A binder for a helical surface rich in glutamate and glutamine faces a chemical problem: it must find nonpolar surface to bury among side chains that are well served by water. The target here is a four helix bundle protein from Lewinellaceae, possibly one domain of a larger chain, and the binder is a 65-residue minibinder. All structures and binding effects are predicted in silico, not measured.

Target sequence: MEYMKLEKIDAYVHAHQLGNEIWELVDQWESFARWSIGIQITKSADSISANIAEGFGRYYKKEKIRFYRYGSGSVWETREWLIKAKQRKLIPDQQADALISGVEELPKMINRLILYTNQKLNH

Starting binder: MKKLSILGLWYLLYLYKKYSKDKKKRKKLEKEFQEQYDYFKKNGEEKKIRTIKYIVRHYGIKIKL

Backbone model:
């Protein structure tokens, strides 16, 4: 059986990169924004890749899929925080549009990972 | 040519979707994806290559891979 590496999973690699981009952005915010919406967005963004990594590490496919779905929930939360950050002028429009565009690809990538996991694993 | 960051590549996708009915602008964006891909491939920028491949394949953007 072919061993799949975490760094080969598109959803993980993409979510990890987006979490780092969001961290770098929030690190630049003034104190009020950083300790309010900044806490929320960094937590939800990092949770995407963290949930995928945890699902990857689980043995049983139902547990894997459960954690991948938690990752999907964190995607939608992160998207909401990005919309609020844009509306509150915490992110320039171009950066916000770029981040939202990238985040919106994650549910598609996670769905493919779930389908792959369900089809290829028998346990 | 300005080499783009990962966020820059996602911004190109945003523009591509924004200009869904502007044939001229979409053609320009396809050329930009090709130029970025060629640069990143020559320079071994694996994460950016991966991102461009995802975008062009998923959105049917015609570039030479």
């Amino acid at each position: 059986m072919e061993y799949m590496k975490l760094e080969k999973i598109d959803a993980y690699v993409h979510a990890h990169q987006l979490g780092n981009e969001i961290w770098e952005l929030v690190d630049q915010w003034e104190s009020f924004a950083r300790w309010s919406i900044g806490i929320q967005i960094t937590k939800s963004a990092d949770s995407i890749s963290a949930n995928i990594a945890e699902g990857f590490g689980r043995y049983y496919k139902k547990e894997k899929i459960r954690f991948y779905r938690y990752g999907s929930g964190s995607v939608w939360e992160t998207r909401e925080w990005l919309i609020k950050a844009k509306q509150r002028k915490l992110i320039p429009d171009q950066q916000a549009d770029a981040l939202i565009s990238g985040v919106e690809e994650l549910p598609k990538m996670i769905n493919r990972l779930i389908l792959y996991t369900n089809q290829k694993l028998n346990h | 040519m300005k080499k783009l960051s990962i966020l820059g590549l996602w911004y190109l996708l945003y523009l591509y979707k924004k200009y869904s009915k502007d044939k001229k602008k979409r053609k320009k964006l396809e050329k930009e994806f090709q130029e970025q891909y060629d640069y990143f491939k020559k320079n071994g920028e694996e994460k950016k290559i991966r991102t461009i491949k995802y975008i062009v394949r998923h959105y049917g953007i015609k570039i030479k891979l």

Each mutant is made from, and compared with, the best binder so far, called the reference.

## Mutant 1: position 7

The mutation is L to K at position 7, in the binder's first helix, where leucine rests against target E21 and L99. It is predicted to weaken binding, and no reliable complex emerges. A charged amine is probably a poor partner for the hydrocarbon of target L99.

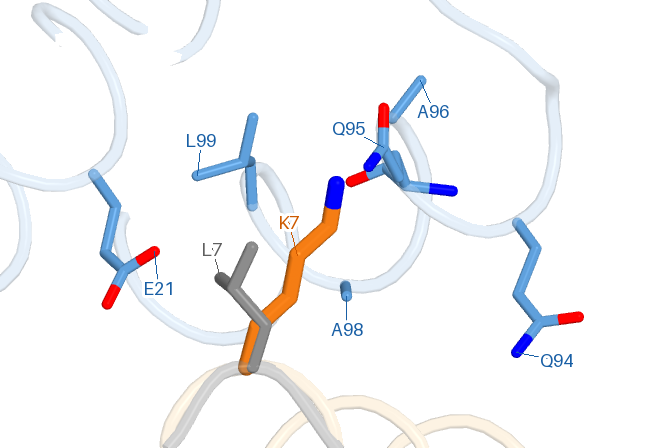
L to K at position 7, overlaid on the earlier pose, with the old side chain gray, the new one orange and target residues, including E21 and L99, blue. The close-ups each come from a single predicted structure, whose polar contacts are dashed; some don't hold up in repeat predictions, and the text doesn't count them.

## Mutant 2: position 11

Y to L at position 11 replaces a ring lying against target Q94 and A98. The mutant underperforms in silico, and its placement is uncertain. Leucine may lack the reach and flat face to cover this patch.

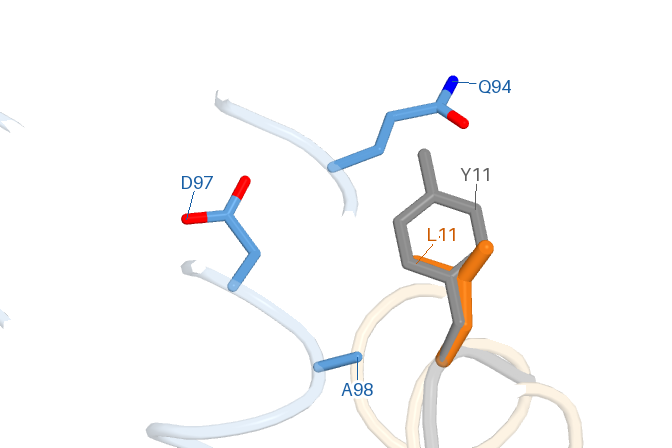
Y to L at position 11, with target Q94, D97 and A98.

## Mutant 3: positions 10, 51 and 54

This mutant combines W to E at position 10, T to M at position 51 and Y to E at position 54. Binder W10 touches target H14, A98, G102 and E105, with a backbone hydrogen bond to S101. Binder T51 grazes target Q17, and Y54 meets target E105 and M109.

The set is predicted to be very harmful and yields no dependable pose. Trading two rings for carboxylates near target E105 plausibly costs packing and adds repulsion, though no single mutation can be blamed.

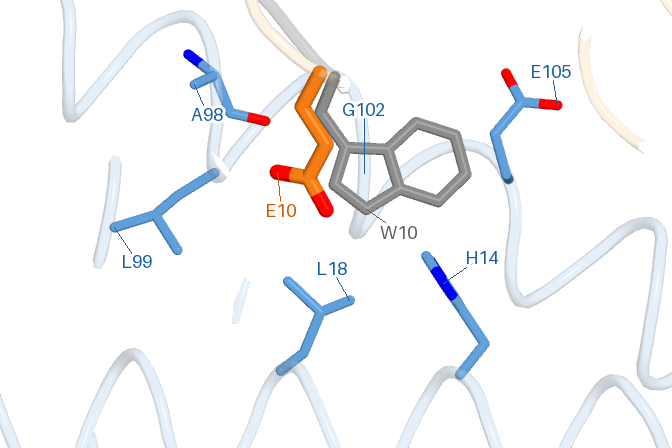
W to E at position 10, overlaid on the earlier pose, with target H14, A98, G102 and E105.

## Mutant 4: position 54

Y to F at position 54 removes only a hydroxyl. The tyrosine, in the binder's third helix, lies against target E105 and M109 and hydrogen bonds to E105. Binding is predicted to weaken, with no clear docking arrangement. This suggests that the polar tip matters.

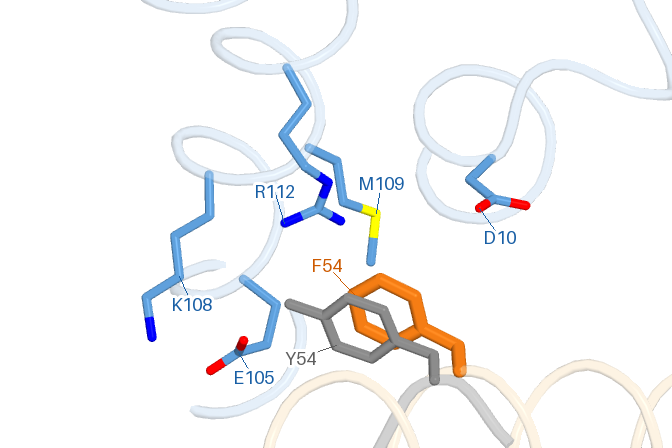
Y to F at position 54, with target E105, M109 and R112.

## Mutant 5: position 13

L to S at position 13 shortens a side chain that leans on target E105. The mutation is predicted to be harmful, and the pose is unresolved. Leucine probably covers the glutamate's methylene groups, which a small polar serine would do poorly.

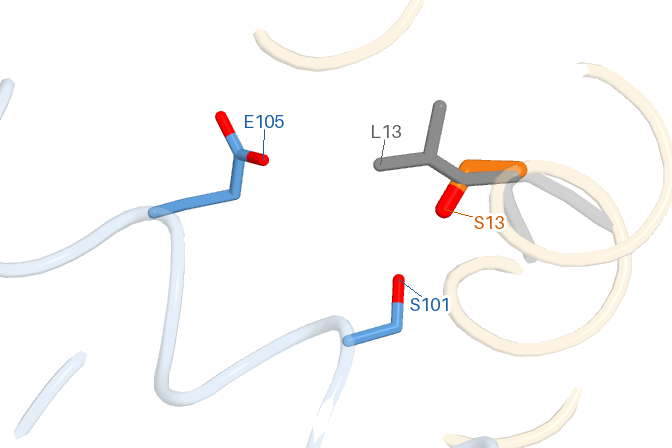
L to S at position 13, overlaid on the earlier pose, with target S101 and E105.

## Mutant 6: positions 17, 47 and 50

The mutations are K to Q at position 17, K to Y at position 47 and R to A at position 50. Binder K17 forms salt bridges with target E104 and E105, while K47 brushes target Q17. Binder R50 pairs with target D10 and also engages the target's V13 and K8 backbone.

Together they underperform in silico, leaving no trustworthy pose. Lost charge pairing is a likely cause, but the effects cannot be separated.

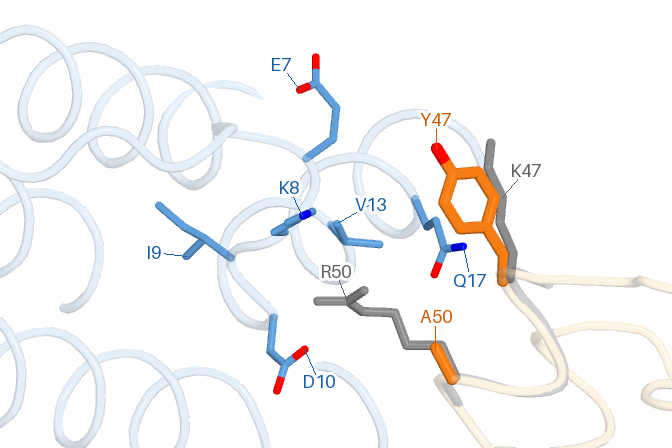
R to A at position 50 and K to Y at position 47, with target K8, D10, V13 and Q17.

## Mutant 7: position 59

Y to R at position 59 replaces a tyrosine that hydrogen bonds to target E105 and K108. It is predicted to strengthen binding, so R59 enters the reference.

Arginine forms a salt bridge with target E105. Binder W10 gains target L18 but loses its links to S101 and E105, R50 reaches the target's E7 backbone, and Y54 loses its hydrogen bond to target E105. The new charge pair seems to outweigh the losses.

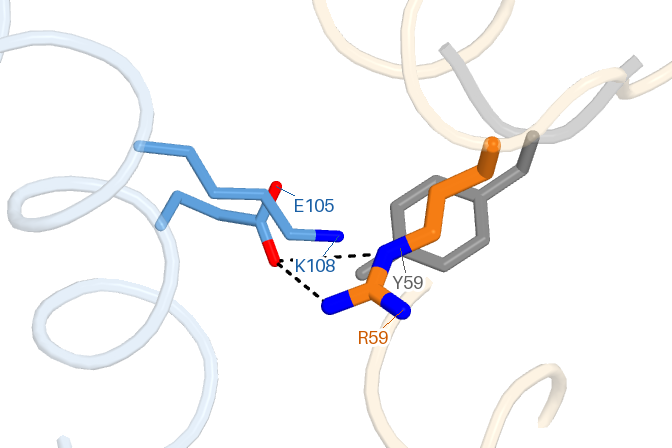
Y to R at position 59, with target E105 and K108.

## Mutant 8: position 51

T to I at position 51 alters a residue with no lasting target contact. The mutant underperforms in silico. Isoleucine reaches target A98, but binder R50 loses its hydrogen bond to the target's E7 backbone. The added contact may come at the cost of how the binder sits.

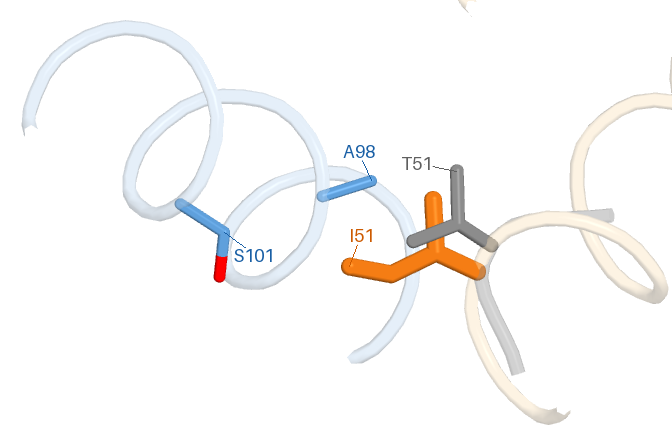
T to I at position 51, with the old binder overlaid on the new pose near target A98 and S101.

## Mutant 9: position 36

Q to Y at position 36 falls in the binder's second helix, where glutamine makes no persistent target contact. This mutant outperforms the reference in silico by a wide margin, and Y36 is carried forward with R59.

Tyrosine makes no persistent contact either, yet binder M1, I6 and K47 now meet target Q94, E21 and V13, respectively. The ring may stabilize the binder's own fold, though the contacts do not establish this.

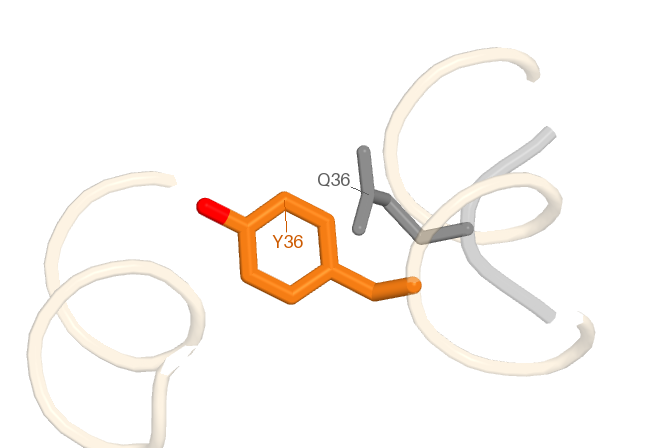
Q to Y at position 36, with no target residue near enough to draw.

## Mutant 10: position 1

M to I at position 1 changes a loop residue touching target Q94, Q95 and A98. It is predicted to be harmless but offers no gain, so M1 stays. Isoleucine keeps both glutamines and misses A98, suggesting that this contact is dispensable.

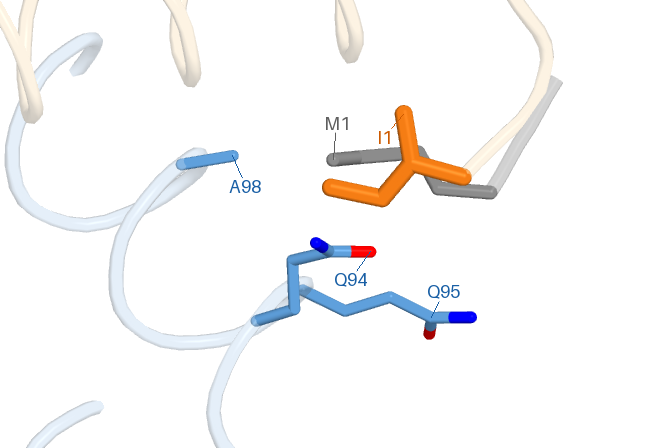
M to I at position 1, with target Q94, Q95 and A98.

## Mutant 11: position 47

K to E at position 47 reverses the charge of a residue resting on target V13. Predicted binding is essentially unchanged, and the reference stands. Glutamate keeps that contact and adds a backbone hydrogen bond with target Q17. Charge appears to matter little here.

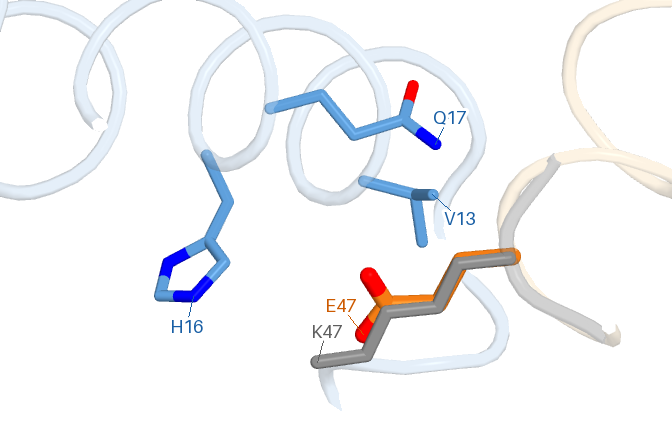
K to E at position 47, with target V13, H16 and Q17.

## Mutant 12: position 10

W to Y at position 10 replaces an indole that now spans target H14, Q17, L18, E21, A98, L99 and G102. The mutation is predicted to weaken binding. Tyrosine retains only target H14, L18, A98 and G102. Reduced coverage, or a hydroxyl in a largely nonpolar pocket, could be responsible.

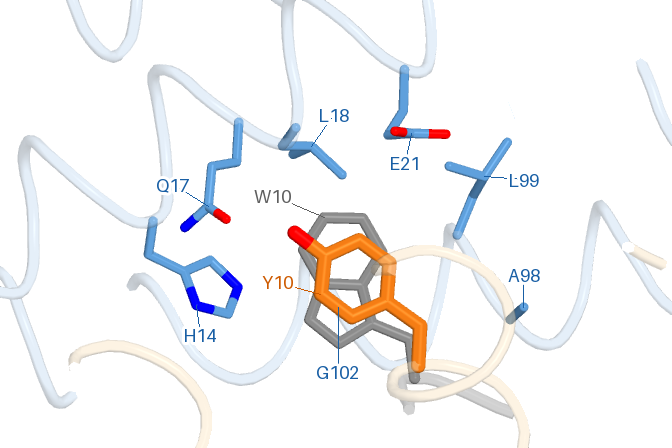
W to Y at position 10, with target H14, L18, A98 and G102.

## Mutant 13: position 39

Y to F at position 39 alters a second-helix residue with no stable target contact. The mutant performs about equally in silico and is not adopted. Phenylalanine also stays off the interface, so the hydroxyl seems unimportant.

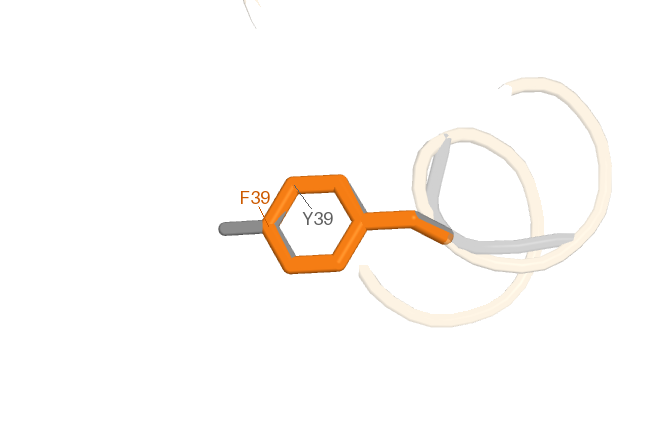
Y to F at position 39, with no target residue close enough to show.

## Mutant 14: positions 11, 17 and 48

Here Y to G at position 11 joins K to H at position 17 and K to Q at position 48. Binder Y11 covers target Q94 and A98, K17 pairs with target E104, and K48 skims target Q17.

Binding is predicted to weaken greatly, and no convincing complex forms. Glycine removes a ring and may loosen the helix, while mostly neutral histidine is a poor salt bridge partner. Each mutation's share is unknown.

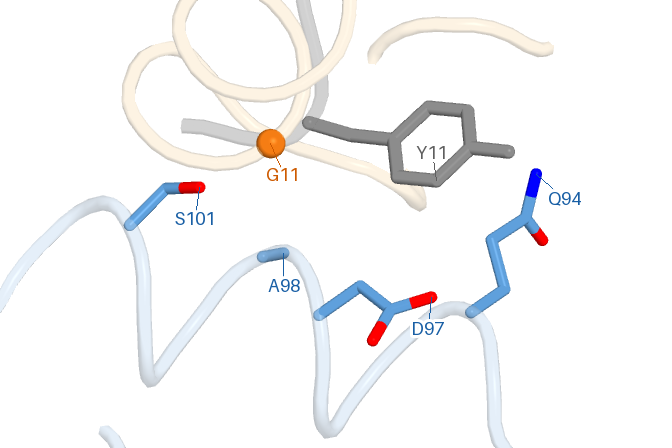
Y to G at position 11, overlaid on the earlier pose, with target Q94, D97 and A98.

## Mutant 15: positions 10, 47 and 51

The mutations are W to F at position 10, K to E at position 47 and T to I at position 51. Binder W10 occupies the pocket around target L18 and A98, K47 touches target V13, and T51 now hydrogen bonds to target Q17. The combination is predicted to be helpful, and all three enter the reference.

Binder F10 contacts target H14, L18, A98 and G102, as tyrosine does, but without a hydroxyl. Binder E47 keeps target V13 and hydrogen bonds to Q17, while I51 nestles against target V13, H14 and Q17. Isoleucine has different neighbors here than in mutant 8, so its value may depend on context. No one mutation can take the credit.

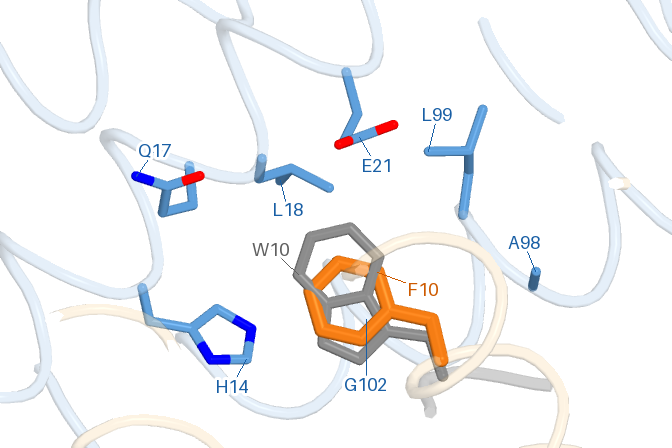
W to F at position 10, with target H14, L18, A98 and G102.

## Mutant 16: position 47

E to M at position 47 replaces the glutamate that touches target V13 and hydrogen bonds to Q17. The change is predicted to be neutral, and E47 stays. Methionine lies along target V13, H16 and Q17, perhaps making up in packing for the lost bond.

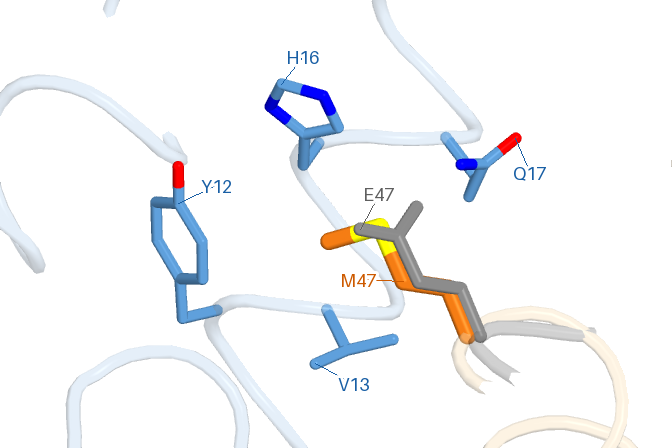
E to M at position 47, with target V13, H16 and Q17.

## Mutant 17: position 13

L to D at position 13 changes a residue now seated against target S101 and E105. The mutant badly underperforms in silico and cannot be placed reliably. Like serine, aspartate gives up nonpolar surface, and it probably also repels target E105.

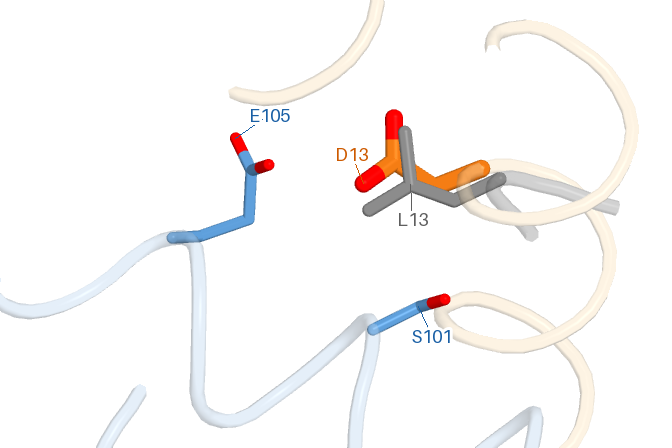
L to D at position 13, overlaid on the earlier pose, with target S101 and E105.

## Mutant 18: position 50

R to Y at position 50 replaces an arginine that, on the target, pairs with D10, touches K8 and V13, and hydrogen bonds to the K8 backbone. The mutation is predicted to be harmful. Tyrosine keeps only the packing against target K8, so the guanidinium's charge and hydrogen bonding are probably missed.

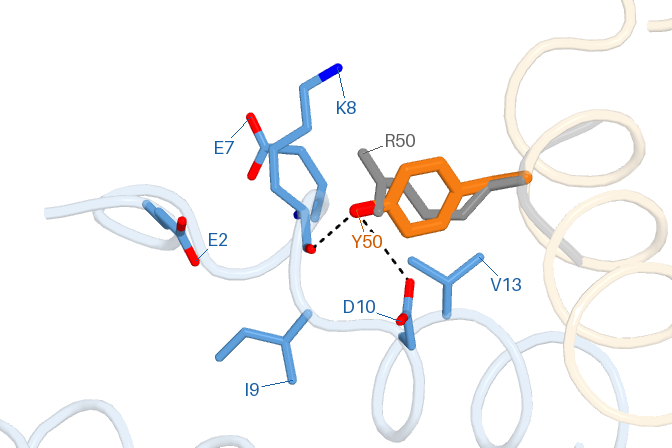
R to Y at position 50, with target K8, D10 and V13.

## Mutant 19: position 47

E to D at position 47 shortens the side chain that meets target V13 and Q17. It is predicted to be harmless, and the reference is retained. Aspartate keeps target V13 but loses the hydrogen bond to Q17, while binder L7 gains target A98. That bond again appears optional.

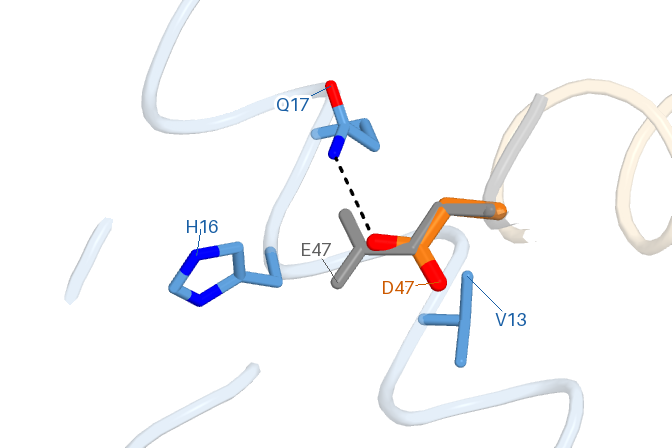
E to D at position 47, with target V13, H16 and Q17.

## What the target wants

The best design overall is mutant 15, which carries F10, Y36, E47, I51 and R59. It far outperforms the starting binder in silico, with a confidently modelled interface.

Final binder: MKKLSILGLFYLLYLYKKYSKDKKKRKKLEKEFQEYYDYFKKNGEEEKIRIIKYIVRHRGIKIKL

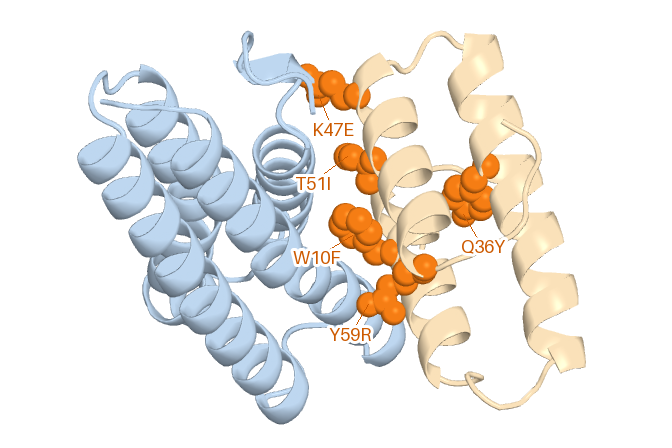
The final complex, with the target pale blue, the binder pale orange and side chains that differ from the start as orange spheres.

The predictions favor a nonpolar face on the binder's first helix: leucines at positions 7 and 13, tyrosine at 11, and a hydrophobic ring at 10 between target H14, L18, A98 and G102. Phenylalanine at 10 and isoleucine at 51 are supported only in combination, alongside E47.

Around this face, the predictions favor positive charges, with binder K17, R50 and R59 pairing with target E104, D10 and E105, although K17 is never tested alone. Position 54 prefers tyrosine, which ends up hydrogen bonded to target R112. Tyrosine at 36 appears to help indirectly, while positions 1, 39 and 47 tolerate the substitutions tried.

The predictions argue against small or charged residues on the nonpolar face, against removing R50, and especially against placing carboxylates near target E105.